# Designing a minibinder against a Lasiodiplodia galactosyl transferase

The binder covers a largely hydrophobic stretch of strand and the adjoining loops and helices on a GMA12/MNN10 family galactosyl transferase from Lasiodiplodia. Every structure and effect on binding described here comes from computation, not experiment.

Target sequence: MRKPKKDRLHWLLWVDRDTIVLNPCVPVQAFLPPEEETDVHMIVTKDWNGLNNGVFLVRVNQWSIELFSNILGFRYYRPDVELRFTEQSAMEKLLDEDKFKSNTVYVPQRWFNAYQGHQDETLQPHQTRRGDFLVHFAGVGERSKQMEYWLDIAERHAPDWMLEFWRTGYPAEIEEFWTRYANEE

Starting binder, 65 residues: MSEKEIILKRDSVYLLPVGNYFILYDPEKDVVLMLFSGKPDPDDSLAIAFTFDKDGNLKLKAYER

A model of the two together, with the target as the first chain:
Amino acid sequence: MRKPKKDRLHWLLWVDRDTIVLNPCVPVQAFLPPEEETDVHMIVTKDWNGLNNGVFLVRVNQWSIELFSNILGFRYYRPDVELRFTEQSAMEKLLDEDKFKSNTVYVPQRWFNAYQGHQDETLQPHQTRRGDFLVHFAGVGERSKQMEYWLDIAERHAPDWMLEFWRTGYPAEIEEFWTRYANEE
Amino acid sequence: MSEKEIILKRDSVYLLPVGNYFILYDPEKDVVLMLFSGKPDPDDSLAIAFTFDKDGNLKLKAYER
């Protein structure tokens, strides 16, 4: 007997236009919290400026409807608050409020919001590398030119870039992260 | 691995099923949304890669195991 459809929770991946999937072998479901973490509703990343909402995961439920409704109305309800990065700043402030904070988890940027790096140099933790899921071009100059380089990589399907998921570093990193998260309650 | 390509016009909003995903493309918001079940499926792989062509249309590539 199959479960009713309402018992199969849905997630949404938000992806800004300036993103290229590099390794299609990485299933998006791999980044989700374990099923027992029912209180986790949103998975986001940050960079040196704070929240980057160019790529994130969120449950489709009343909690997320309220969050996005509050983001849209933020300027109306909080006209006194400075929003350096507009709706991204509003989202960052809302995720820091008690109503939303306990259901939000910041994960390593390299999971699904990695930035570019010169592959012949030492890569920083936020920079994409061979086998990684994607690259996001947040706030870069000459974006079209930079994306052409990475698009060529994505379209070649070389085995060190389009790497089978179990050969990437993700399974161990993800398991370690959620195990630590659960232990720190 | 086989590959299929889908072109979504820049001037239109799309909602379409691809593999285990429902894909919404909204060119006015510059965003792609992927709705999917939260339960892992051992047969799932990422079926979707995307880029933009010279005319600004969204090019989706769907991959099969």

Binder residues 30 to 36 form a strand that pairs, backbone to backbone, with the target between Trp11 and Arg17. Each variant mutates the best design so far and is compared with it.

## The central strands

The first variant combines Y21F and L35A. Binder Tyr21 hydrogen-bonds to target Gln29, and binder Leu35 rests against target His10. The pair loses on predicted affinity and is dropped. No reliable bound structure emerges; the missing hydroxyl, the smaller hydrophobic side chain or both could be responsible.

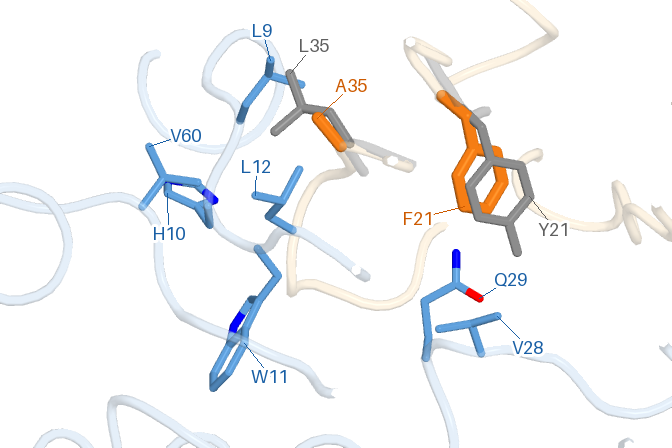
Y21F and L35A near target His10, Leu12 and Gln29, with old side chains gray, new ones orange and target residues blue. Here and below, any dashes link polar atoms that lie close in one sampled model; the text goes by what most predictions agree on, which may be fewer bonds.

F52S and G56E alter a phenylalanine lying against target Arg17 and a glycine that grazes it. Once they are made, the binder is expected to grip more loosely, so neither stays. Its placement becomes uncertain, perhaps because serine cannot cover the arginine as a ring does, or because glutamate lacks glycine's flexibility.

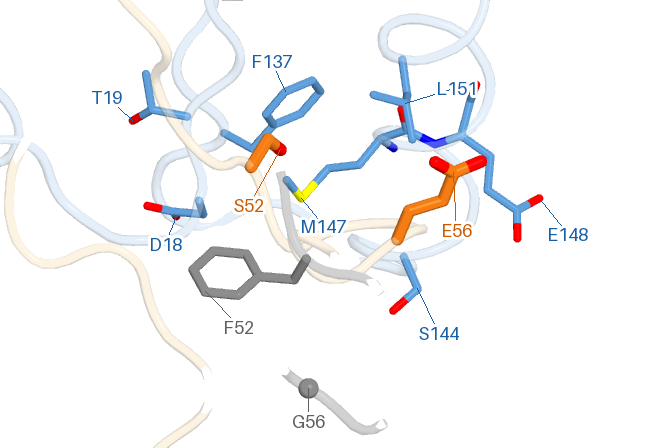
F52S and G56E, overlaid on the earlier pose, near target Asp18, Thr19 and Leu151.

## The loop and the charged flank

S37D and P40K change a binder loop, where Ser37 brushes target Leu9, His10 and Gln29, and Pro40 brushes Gln29. When they are introduced, the modelled complex is tighter, and both carry forward. Asp37 remains peripheral, while Lys40 lies against target Leu32 and hydrogen-bonds to its backbone. Lysine's reach may help, but the mutations are not tested separately.

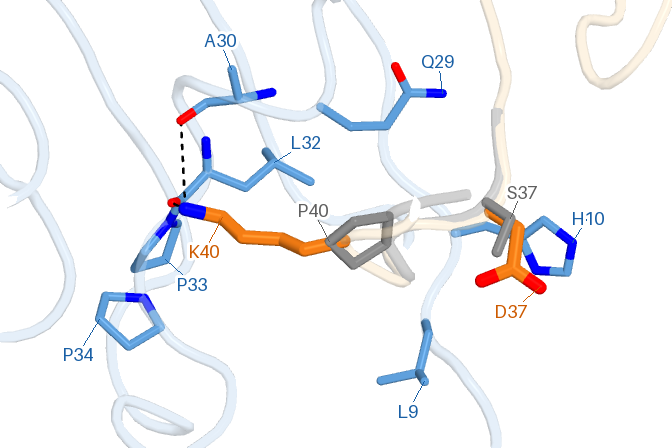
S37D and P40K near target Leu9, Gln29 and Leu32.

K61R replaces a lysine that pairs with target Glu155 in the starting design but now has no stable partner. Predicted binding goes up, and the mutation is kept. Arg61 forms a salt bridge with Glu155, although binder Lys40 loses its hold on target Leu32. Arginine's longer side chain and broad charged group probably engage the carboxylate more readily.

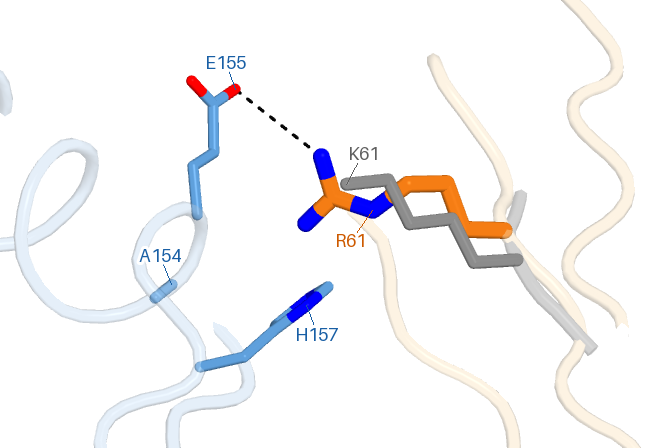
K61R near target Ala154, Glu155 and His157.

## The paired strand and its surroundings

D30E and M34H both fall in the paired strand. Binder Asp30 meets target Arg17 through a backbone hydrogen bond and a salt bridge, while binder Met34 bonds to the backbone of target Leu13 and touches its side chain. Together the mutations sharply lower predicted affinity and are discarded. The model finds no dependable arrangement. Glutamate may misplace the charge, or polar histidine may suit Leu13 poorly.

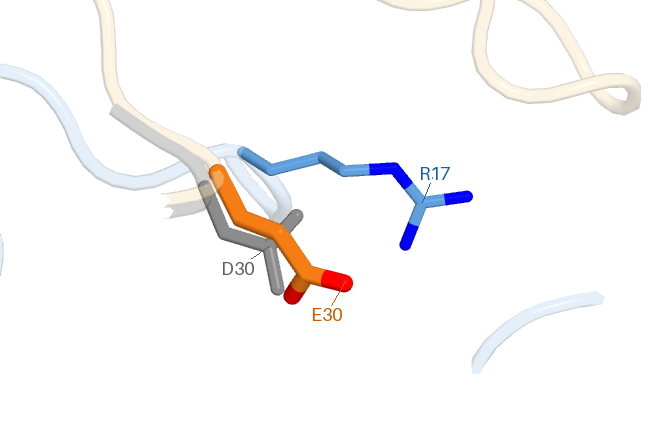
D30E beside target Arg17.

Y21F returns alongside D37A. Binder Tyr21 bonds to target Gln29, and binder Asp37 skims target Leu9 and Gln29. According to the model, the pair probably lowers affinity greatly, and it is set aside. The complex is again poorly defined. Two losses involving Y21F suggest that the hydroxyl matters, though neither isolates it.

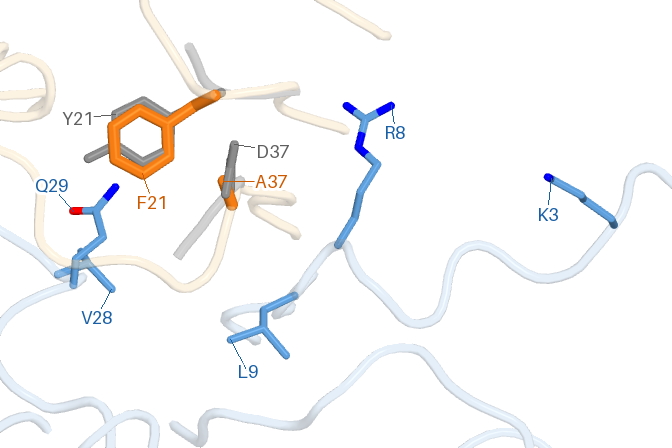
Y21F and D37A near target Arg8, Leu9 and Gln29.

G38V adds a side chain where the binder's glycine only grazes target Leu9, Trp11 and Leu32. Against the best design so far, this variant loses on predicted affinity, so glycine stays. Val38 contacts those residues more fully and bonds to the Leu9 backbone, but binder Ser45 loses its hydrogen bond to target Gln29. The branched side chain may distort the loop, offsetting the added contact.

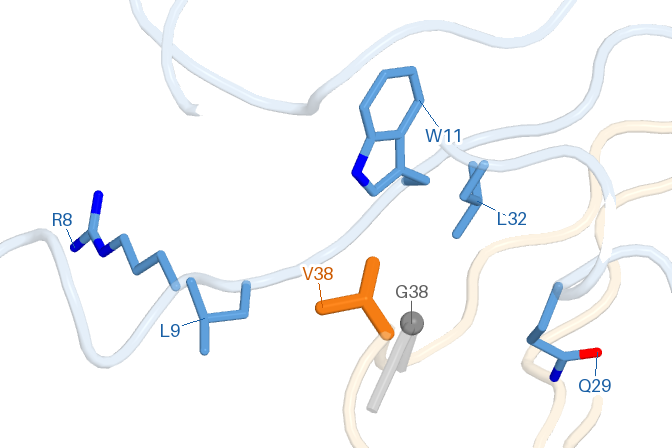
G38V near target Leu9, Trp11 and Leu32.

D37G and A47M replace the aspartate that skims target Leu9 and Gln29 and an alanine resting on target Pro24. The resulting binder is expected to grip far more loosely and is not retained. With no trustworthy structure, the cause is open. Both variants that remove Asp37 fare badly, but each carries another mutation.

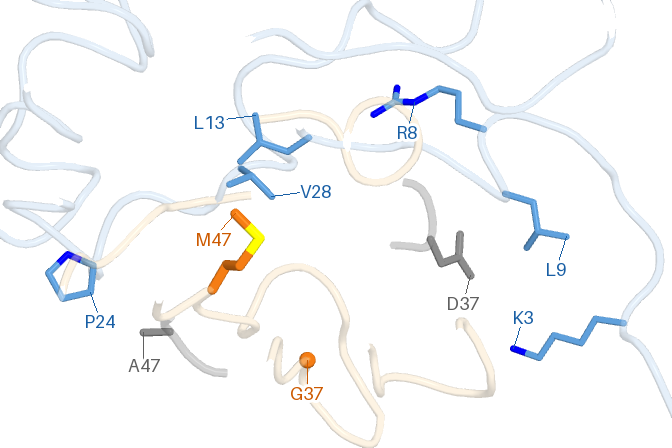
D37G and A47M, overlaid on the earlier pose, near target Arg8, Leu9 and Pro24.

E3K, I48E and R61M come together. Binder Glu3 lightly touches target His157, binder Ile48 grazes target Val21 and Pro24, and binder Arg61 pairs with target Glu155. The predicted complex is much weaker, and all are dropped. No clear binding mode remains. Methionine cannot form the salt bridge, and glutamate brings charge near hydrophobic surface, so either could contribute.

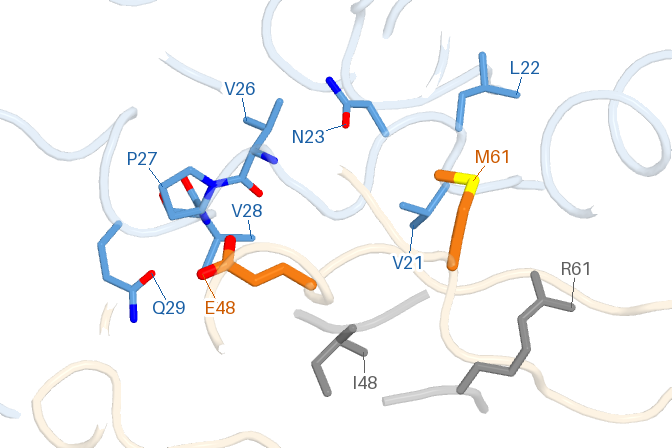
I48E and R61M, overlaid on the earlier pose, near target Val21, Leu22 and Val28.

Next come F36I, I48V and R65W. Binder Phe36 nestles among target Trp11, Val28, Gln29, Leu32 and Leu57, and bonds to the Trp11 backbone. Binder Ile48 grazes target Val21 and Pro24, and binder Arg65 bonds to the backbone of target Cys25. Computed binding falls steeply, and the variant is abandoned. The binder cannot be placed reliably. Isoleucine may underfill the ring's pocket, although the other mutations could share responsibility.

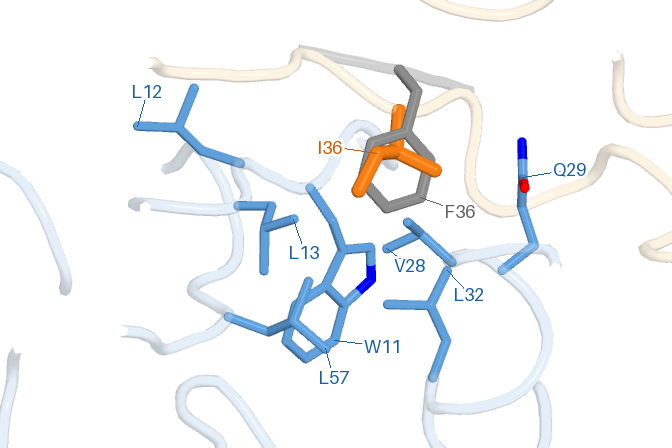
F36I among target Trp11, Val28, Leu32 and Leu57.

## The strands facing target Val21 and Glu155

F22L and A49S change a phenylalanine with no persistent target contact and an alanine touching target Val21. They raise predicted affinity and are carried forward. Leu22 still has no stable partner in this model, and Ser49 still touches Val21, so the contacts do not explain the gain.

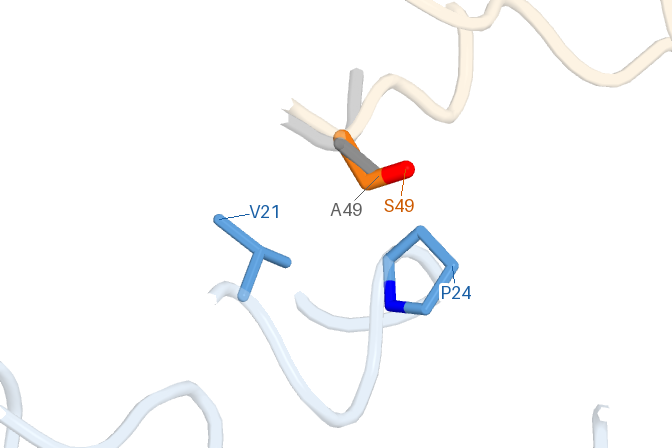
A49S near target Val21 and Pro24.

K59E reverses the charge of a binder lysine that forms a salt bridge with target Glu155. The model indicates that it probably lowers affinity, and lysine is retained. Glu59 sits close to Glu155, so repulsion likely replaces attraction. Like K61R, this single mutation points to a preference for positive charge here.

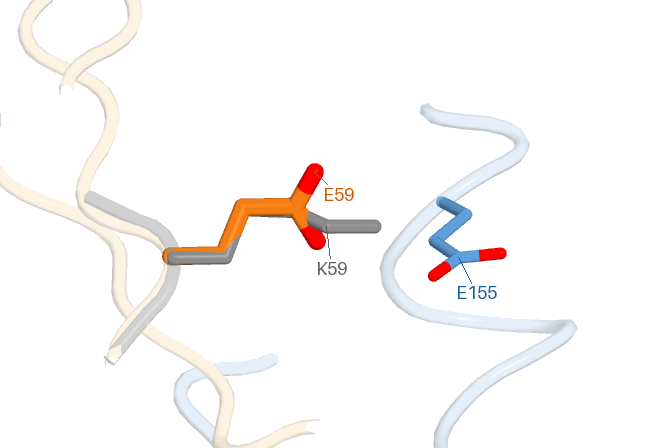
K59E beside target Glu155.

F50H swaps a ring that lies against target Val15 and Val21. This variant loses to the best design so far on predicted affinity and is dropped. His50 keeps the Val15 contact and hydrogen-bonds to target Thr19, but no longer covers Val21. The new bond apparently fails to compensate for lost hydrophobic packing.

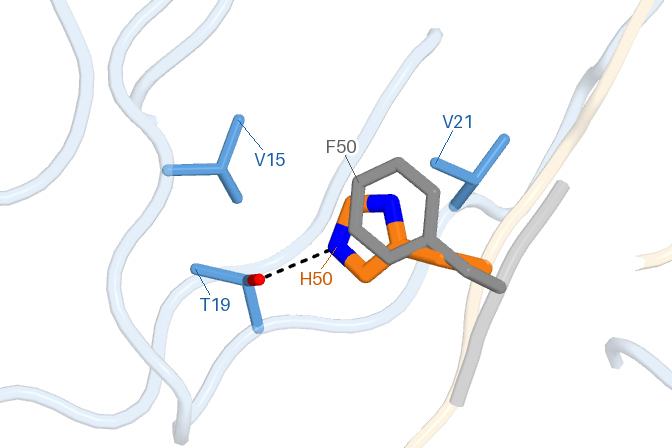
F50H near target Val15, Thr19 and Val21.

E3I, M34L and T51N form the next variant. Binder Glu3 brushes target His157, binder Met34 pairs with target Leu13, and binder Thr51 rests on target Leu151. With these mutations, the binder is expected to grip far more tightly, and all are kept. Ile3 and Leu34 retain their predecessors' contacts. Asn51 instead meets target Ile20 and Val21, hydrogen-bonding to the Val21 backbone. An amide suits exposed backbone groups, making this a plausible contributor, though no variant isolates it.

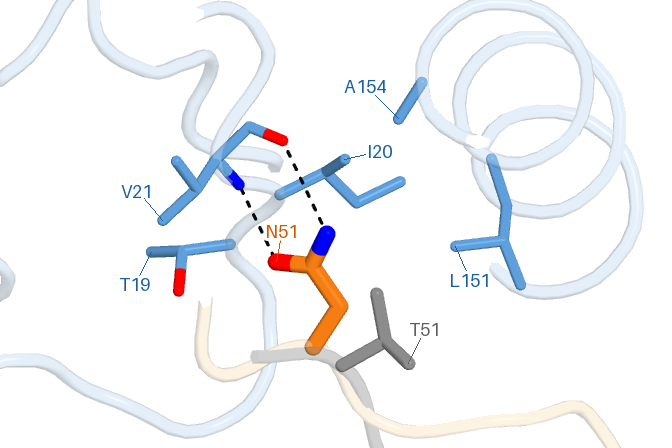
T51N near target Ile20, Val21 and Leu151.

## The loop beside target Pro27

S2K and P42F replace a serine without a lasting target contact and a proline resting on target Pro27. The modelled complex is about equally tight, so neither is adopted. Lys2 finds no partner, while Phe42 spreads across target Pro27, Gln29, Ala30, Phe165 and Trp166. Elsewhere, binder Met1, Arg10 and Lys40 gain contacts with target His157, Arg17 and Ala30, respectively. Why the extra contact brings no benefit is unclear.

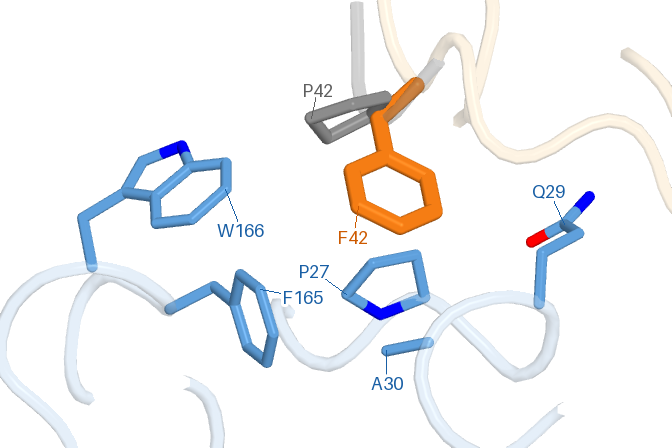
P42F near target Pro27, Phe165 and Trp166.

S45V and A47L enlarge two loop residues. Binder Ser45 touches target Pro27 and bonds to Gln29, while binder Ala47 rests on target Pro24. Predicted binding stays about the same, and the earlier residues remain. Val45 touches Gln29 without the hydrogen bond, and Leu47 shifts to target Cys25 and Pro27. Added packing may roughly balance the lost bond.

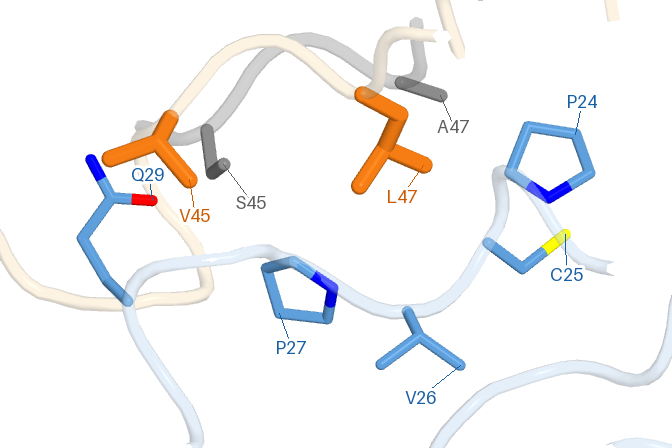
S45V and A47L near target Pro24, Cys25, Pro27 and Gln29.

## What the target asks of a binder

The best design overall carries E3I, F22L, M34L, S37D, P40K, A49S, T51N and K61R. It is predicted to bind far better than the starting design, with a confidently modelled interface.

Final sequence: MSIKEIILKRDSVYLLPVGNYLILYDPEKDVVLLLFDGKKDPDDSLAISFNFDKDGNLKLRAYER

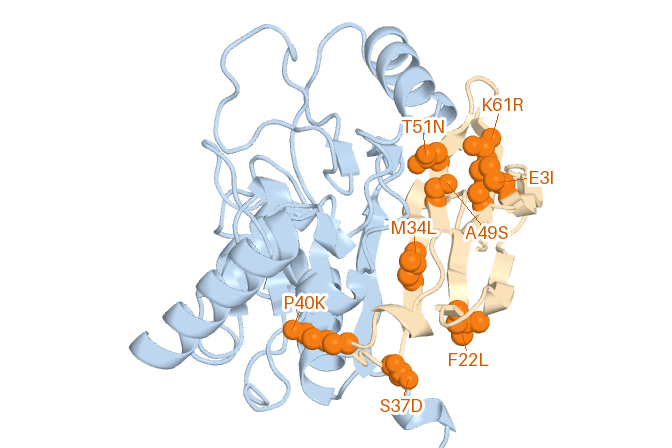
The final complex, with the target pale blue, the binder pale orange and side chains that differ from the start as orange spheres.

The predictions favor a strand paired along the target from Trp11 to Arg17, with binder Asp30 opposite Arg17, hydrophobic residues at positions 33 to 35, and Phe36 in the pocket around target Trp11 and Leu32. Single mutations give the clearest guidance: glycine at binder position 38, a hydrophobic ring at 50 over target Val15 and Val21, and Lys59 and Arg61 facing target Glu155.

Combined mutations more tentatively support binder Asn51 against the target's Val21 backbone, Tyr21 bonded to target Gln29, Phe52 against target Arg17, and Asp37 and Lys40 in the loop. The models argue against negative charge beside target Glu155, a polar ring at binder position 50 and valine at 38. Extra bulk around target Pro27 brings no predicted gain in the combinations tried.